Client: The site on this (S)-ureidoglycine aminohydrolase cupin domain-containing protein is mostly strands, rich in aromatic residues. How does a nanobody cover those greasy rings while also satisfying the polar backbone beside them?

The target is: MAGAVEERLGIKIERNPSEARLSELGIRSWPTWGCEVSEFPWTYSGTETCYLIRGKVKVTPAGETDSVEFGAGDLVIFPDGMSCTWKVSEAVHKHYRFD

The starting nanobody is: EVQLVESGGGLVQAGGSLRLFCAASGFTISDYNMAWLRQAPGKRREWVAYISKPGAYAIADSVRDRFTISRDNAKNTVSLQMNSLKPEDTAIYFCAATGRSNLYLNDPDGYFDHWGQGTQVTVSS

Modelled complex:
Amino acid sequence: MAGAVEERLGIKIERNPSEARLSELGIRSWPTWGCEVSEFPWTYSGTETCYLIRGKVKVTPAGETDSVEFGAGDLVIFPDGMSCTWKVSEAVHKHYRFD
Amino acid sequence: EVQLVESGGGLVQAGGSLRLFCAASGFTISDYNMAWLRQAPGKRREWVAYISKPGAYAIADSVRDRFTISRDNAKNTVSLQMNSLKPEDTAIYFCAATGRSNLYLNDPDGYFDHWGQGTQVTVSS
Repeated sequence: MAGAVEERLGIKIERNPSEARLSELGIRSWPTWGCEVSEFPWTYSGTETCYLIRGKVKVTPAGETDSVEFGAGDLVIFPDGMSCTWKVSEAVHKHYRFD
Repeated sequence: EVQLVESGGGLVQAGGSLRLFCAASGFTISDYNMAWLRQAPGKRREWVAYISKPGAYAIADSVRDRFTISRDNAKNTVSLQMNSLKPEDTAIYFCAATGRSNLYLNDPDGYFDHWGQGTQVTVSS
């Protein structure tokens, strides 16, 4: 089953997509972004699709007590307009694109 | 020559509003992440609001629900809407820009590449 997508708290995650899948999406040509171990608020303006090269993150959407966890090898989609808190436990390096 | 010039500061009564503007020249803000920071007397400079190149943003907890950051790439400007102002918001407000592809707000003086000279905001009780 190629690229099964789970969804929790409005966040979609495809775990460990194949290199062929990543190549089809063109992910490695997207701009990159990173951050160190930290905790910060964030609000999305546009839908973000990202692929983590490195990192370990918990994201808690505003108003929720539960978090979504993801890390290296995960393809993650954040919905437009979501406010959340990022808690980074391993430094992040990712490709990203907004739509 | 690269410049950031802030405007819109002044004296305002507690509960009032101000809108700050930052005009960039010598570079195109569409290539930069932008921020507002402030420095109260005797305090360290602290970040207030941050907006990324694509427009995702963060607002510091101390001003959450009261301040809004926006960018206008066509006009090469960034703005800070400040509502429900309190005396503790009194500070010099600075616009800053970074071309770095990371987020690091703990020591802003070393993180941002370009800084404005600041605009004073004074909130009277």

Consultant: Every statement here about structure or binding rests on computation, not experiment. Numbering runs sequentially along each chain, without an antibody scheme. The binder's CDR2 lies against target Pro41, Trp42 and Phe98 and makes a backbone hydrogen bond with target Thr43. Its CDR3 covers target Trp33 and Phe40 and bonds to the backbone of target Gly34. Each step is compared with the parent, the best design so far.

Client: Binder Tyr57 rests against target Thr43, and their backbones share a hydrogen bond. What does Tyr57Ser do?

Consultant: It is predicted to bind far more weakly, and no reliable bound arrangement emerges. Serine has the same backbone groups, so the loss probably comes from removing the ring and its packing.

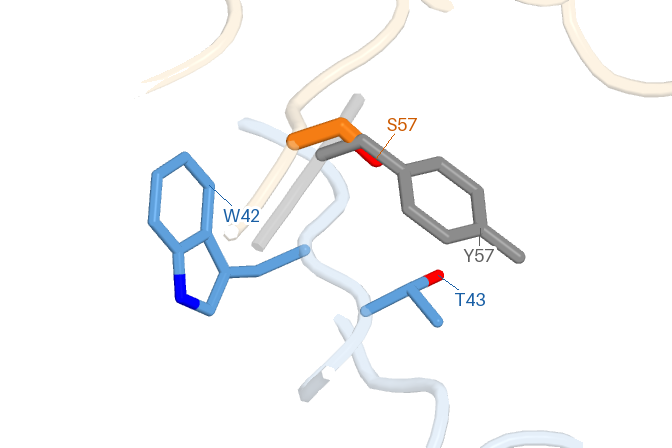
Tyr57Ser near target Trp42 and Thr43, with the old side chain gray, the new one orange and target residues blue. In every panel, a dashed line is a polar contact in that particular model; some don't hold up in repeat predictions, and the text doesn't count them.

Client: Binder Ala56 touches target Trp42 and Phe98. How does Ala56Tyr fare?

Consultant: It is a large predicted loss, leaving the binder's placement uncertain. Aromatic neighbours can favor another ring, but there may be no room for one here.

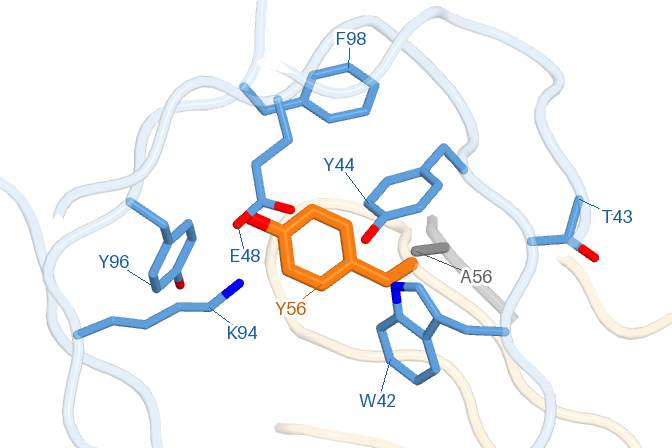
Ala56Tyr among target residues including Trp42, Tyr44, Tyr96 and Phe98.

Client: What about Tyr57Met, at the contact with target Thr43?

Consultant: By the model, it is much less likely to bind, and no dependable complex forms. Methionine is hydrophobic, but its flexible chain may be a poor replacement for a flat, rigid ring.

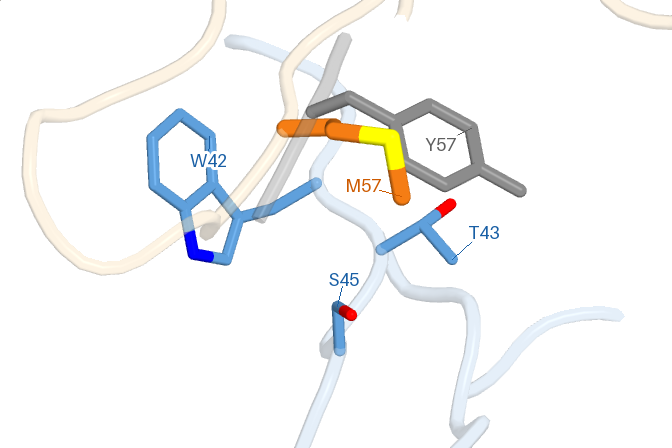
Tyr57Met beside target Trp42, Thr43 and Ser45.

Client: Binder Ala58 sits against target Pro41 and Trp42. What happens with Ala58Leu?

Consultant: That substitution is expected to hurt badly. Its contacts cannot be assigned with confidence, but three extra carbons could push this part of CDR2 away from the target strand.

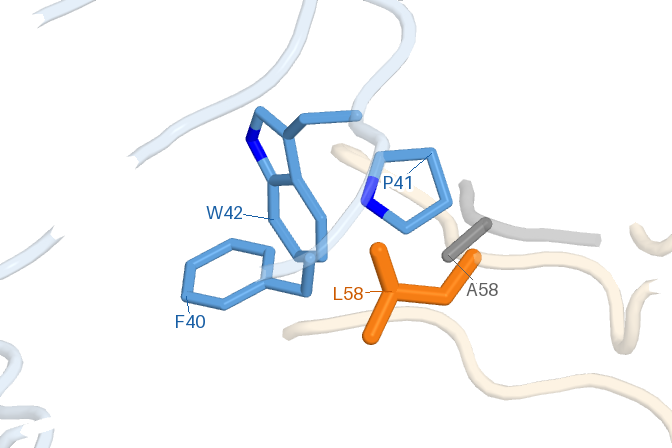
Ala58Leu with target Phe40, Pro41 and Trp42.

Client: And Ala56Thr, where the methyl group meets target Trp42 and Phe98?

Consultant: The modelled interface improves, and this variant becomes the parent. Binder Thr56 keeps target Trp42 and touches Tyr44 in place of Phe98. Elsewhere, target Trp42 gains a contact with binder Leu103 and loses one with binder Ser52. A small branched side chain may fill spare room and let both loops settle differently.

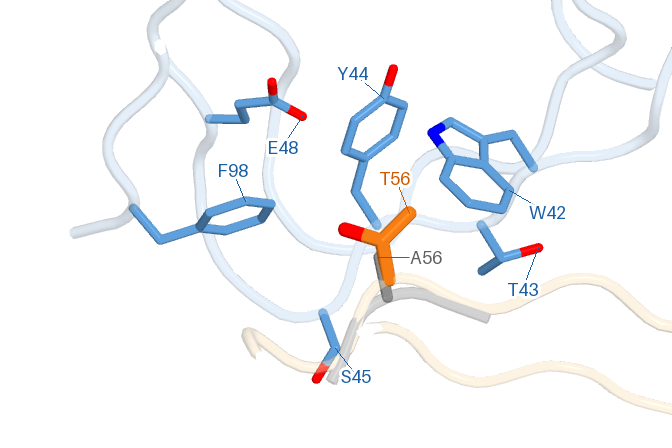
Ala56Thr among target residues including Trp42, Tyr44 and Phe98.

Client: In CDR3, Ser101 bonds backbone to backbone with target Gly34. What comes of Ser101Asp?

Consultant: It is predicted to bind more tightly, so the parent now carries Ala56Thr + Ser101Asp. The same backbone bond remains and no new contact explains the gain. Aspartate's short polar side chain might favor the loop shape that presents this bond.

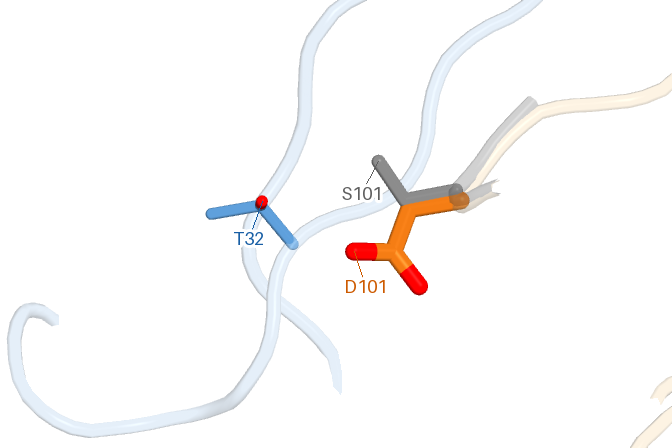
Ser101Asp beside target Thr32.

Client: Binder Tyr57 still has both its packing and its backbone bond with target Thr43. How does Tyr57Gln compare?

Consultant: The modelled interface deteriorates sharply. Glutamine retains the hydrogen bond but loses the packing, which suggests that backbone pairing is only part of this position's job.

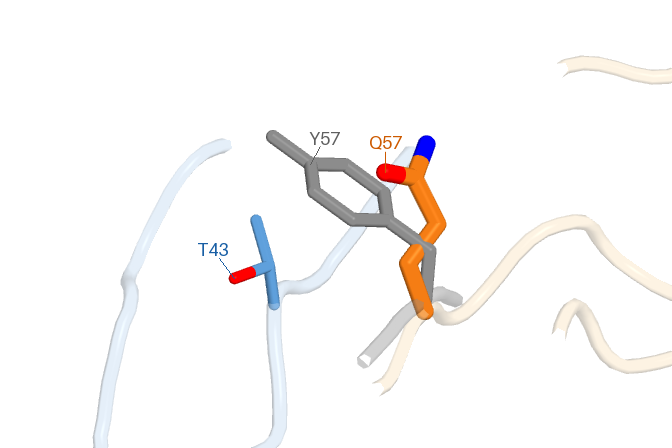
Tyr57Gln beside target Thr43.

Client: Binder Leu103 nestles among target Trp33, Phe40 and Trp42, with a backbone bond to Gly34. What does Leu103Phe give?

Consultant: A large predicted loss. Phenylalanine keeps all those partners, but the parent's contact between binder framework Trp47 and target Pro41 disappears. The larger ring may shift the whole binder, spoiling the fit elsewhere.

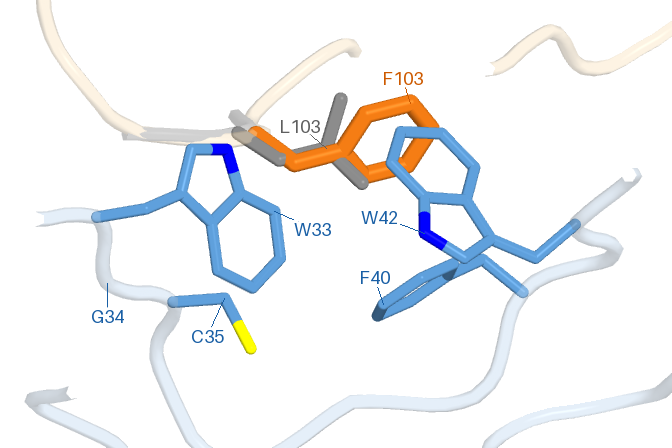
Leu103Phe with target Trp33, Gly34, Cys35, Phe40 and Trp42.

Client: What about Ala58Val, at the methyl facing target Pro41 and Trp42?

Consultant: Predicted binding is much weaker, with no trustworthy docking arrangement. Valine is smaller than leucine, but it branches next to the backbone and probably still crowds the site.

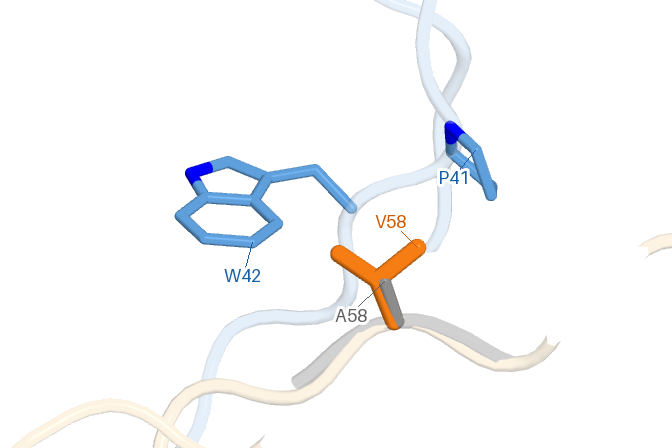
Ala58Val laid onto the earlier design's pose, beside target Pro41 and Trp42.

Client: Binder Pro54 leans on target Phe98. How does Pro54Gly do?

Consultant: It is far less likely to bind, by the model, which cannot place it reliably. Glycine removes the nonpolar ring and frees a backbone that proline restrains. Either effect could matter, and this step does not separate them.

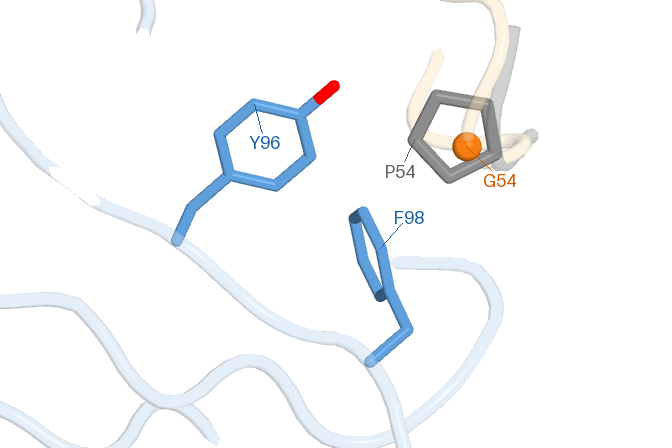
Pro54Gly near target Tyr96 and Phe98.

Client: What does Ala58Ile do to the contact with target Pro41 and Trp42?

Consultant: The modelled interface deteriorates greatly. Isoleucine touches both and also reaches target Phe40, but binder Trp47 loses target Pro41, and binder Leu103 loses target Trp42. The added bulk seems to act as a wedge, gaining a local contact at the expense of others.

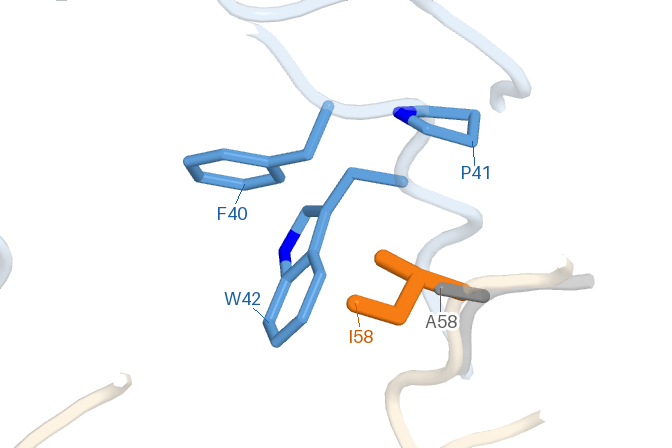
Ala58Ile with target Phe40, Pro41 and Trp42.

Client: Suppose Tyr57Met replaces the ring against target Thr43 in the current parent, with Ala56Thr + Ser101Asp present?

Consultant: It is again a large predicted loss. This time methionine keeps both the packing and the backbone bond, so the contacts alone do not explain it. The shape of the packing surface may be what counts.

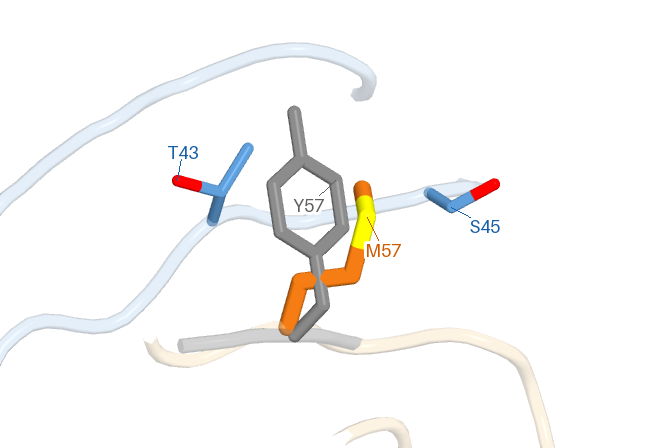
Tyr57Met beside target Thr43 and Ser45.

Client: Binder Thr56 touches target Trp42 and Tyr44. What follows from Thr56Ile?

Consultant: It is expected to hurt severely, and the complex is left unresolved. Isoleucine keeps the branching but swaps the hydroxyl for an ethyl group. Together with the tyrosine result, that suggests a size limit, though the lost polarity may also matter.

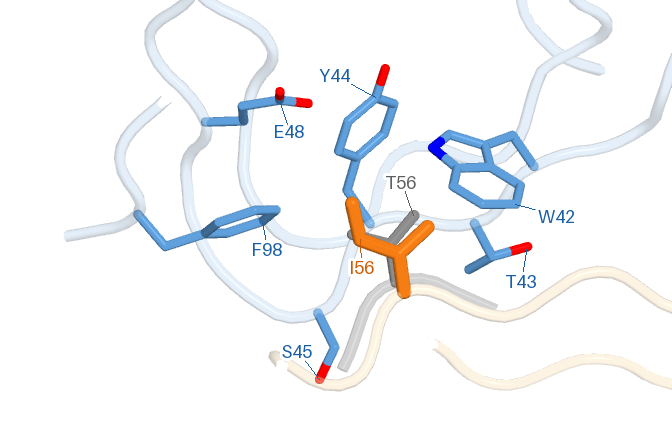
Thr56Ile among target residues including Trp42, Tyr44, Glu48 and Phe98.

Client: Asp113 in CDR3 has no lasting contact with the target. What about Asp113Glu?

Consultant: It is a predicted gain and joins the parent. Glutamate makes no persistent target contact either, so the interface offers no direct explanation. The same charge on a longer side chain might influence how CDR3 sits, but that is conjecture.

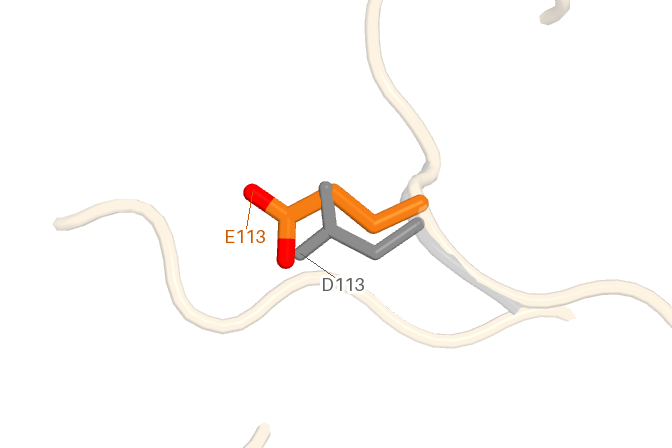
Asp113Glu, with no target residue near enough to be drawn.

Client: Binder Asp101 pairs with the backbone of target Gly34. How does Asp101Asn compare?

Consultant: Predicted binding is about the same, and the parent keeps aspartate. Asparagine preserves the bond and has a similar shape, so the negative charge appears unnecessary.

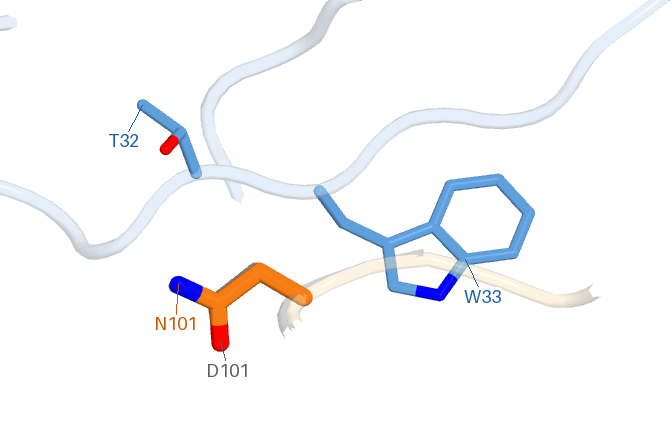
Asp101Asn near target Thr32 and Trp33.

Client: And Tyr57Phe, at the packing contact and backbone bond with target Thr43?

Consultant: The modelled interface is essentially unchanged, and tyrosine stays. Phenylalanine keeps both interactions. Set beside serine, methionine and glutamine, this implies that the aromatic ring matters and its hydroxyl is dispensable.

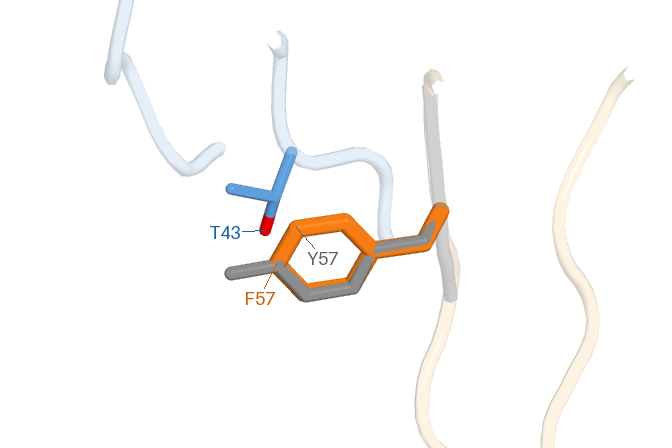
Tyr57Phe beside target Thr43.

Client: Tyr50 in CDR2 lies against target Trp42. What is the effect of Tyr50His?

Consultant: The variant is predicted to bind much more weakly, without a credible bound orientation. Histidine's smaller, more polar ring probably covers the tryptophan less well.

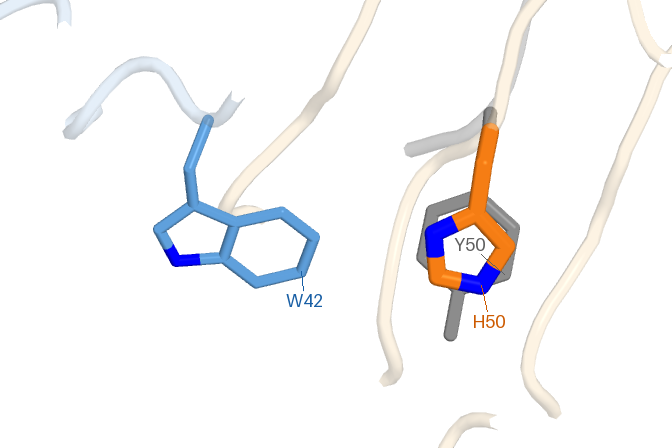
Tyr50His beside target Trp42.

Client: Binder Ala58 still meets target Pro41 and Trp42. How does Ala58Ile fare now that the parent includes Asp113Glu?

Consultant: It remains a large predicted loss, this time with no reliable placement. The change in CDR3 apparently does nothing to relieve the likely crowding in CDR2.

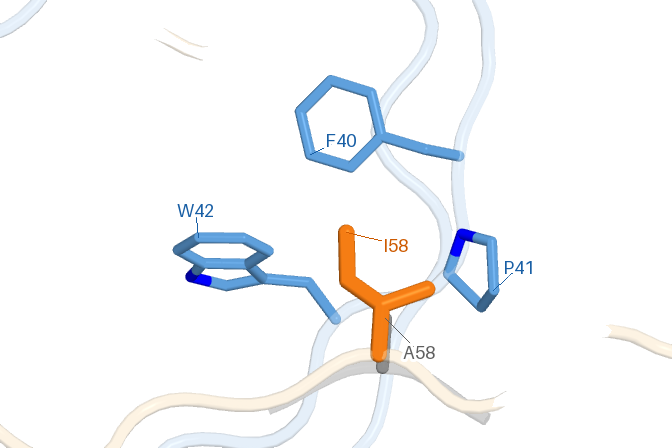
Ala58Ile near target Phe40, Pro41 and Trp42.

Client: What does Asp101Leu do at the backbone bond with target Gly34?

Consultant: By the model, it is far less likely to bind, and its contacts are uncertain. Leucine branches much like aspartate and asparagine but is nonpolar and bulkier. This position seems to prefer a compact polar side chain, even though its contact is through the backbone.

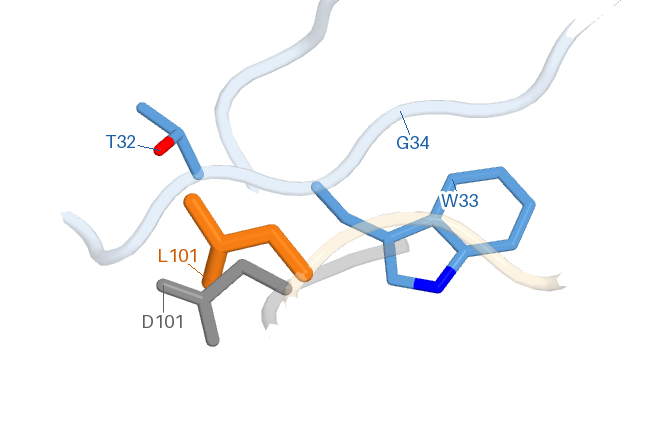
Asp101Leu laid onto the earlier design's pose, near target Thr32, Trp33 and Gly34.

Client: Which design ranks highest overall?

Consultant: The one carrying Ala56Thr + Ser101Asp + Asp113Glu. It is predicted to bind far more tightly than the starting nanobody, and its interface is modelled with confidence.

Its sequence is: EVQLVESGGGLVQAGGSLRLFCAASGFTISDYNMAWLRQAPGKRREWVAYISKPGTYAIADSVRDRFTISRDNAKNTVSLQMNSLKPEDTAIYFCAATGRDNLYLNDPDGYFEHWGQGTQVTVSS

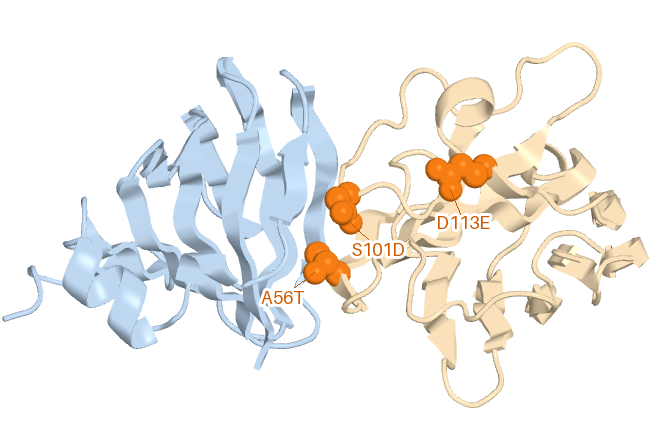
The whole final complex, with the target pale blue, the binder pale orange and the side chains that differ from the start as orange spheres.

Client: So what does this target want from a binder?

Consultant: The predictions favor two patches of backbone pairing with closely fitted side chains around them. Binder position 57 bonds to target Thr43, while binder positions 101 and 103 bond to target Gly34. Target Trp42 is the hub of the packing, touched by binder Tyr50, Thr56, Ala58 and Leu103. Around it, binder Pro54 covers target Phe98, and binder Trp47 meets target Pro41.

In CDR2, the preferences are tyrosine over histidine at 50, proline over glycine at 54, threonine at 56, tyrosine or phenylalanine at 57, and a small alanine at 58. In CDR3, they are aspartate or asparagine at 101, and leucine over phenylalanine at 103, against target Trp33, Phe40 and Trp42. Glutamate is favored at 113, for reasons the contacts do not reveal.

The predictions argue against extra bulk at binder positions 58 and 103, side chains larger than threonine at 56, removal of the ring at 54 or 57, and a greasy residue at 101. On this aromatic surface, they favor side chains that fit the available space over ones that simply add hydrophobic area.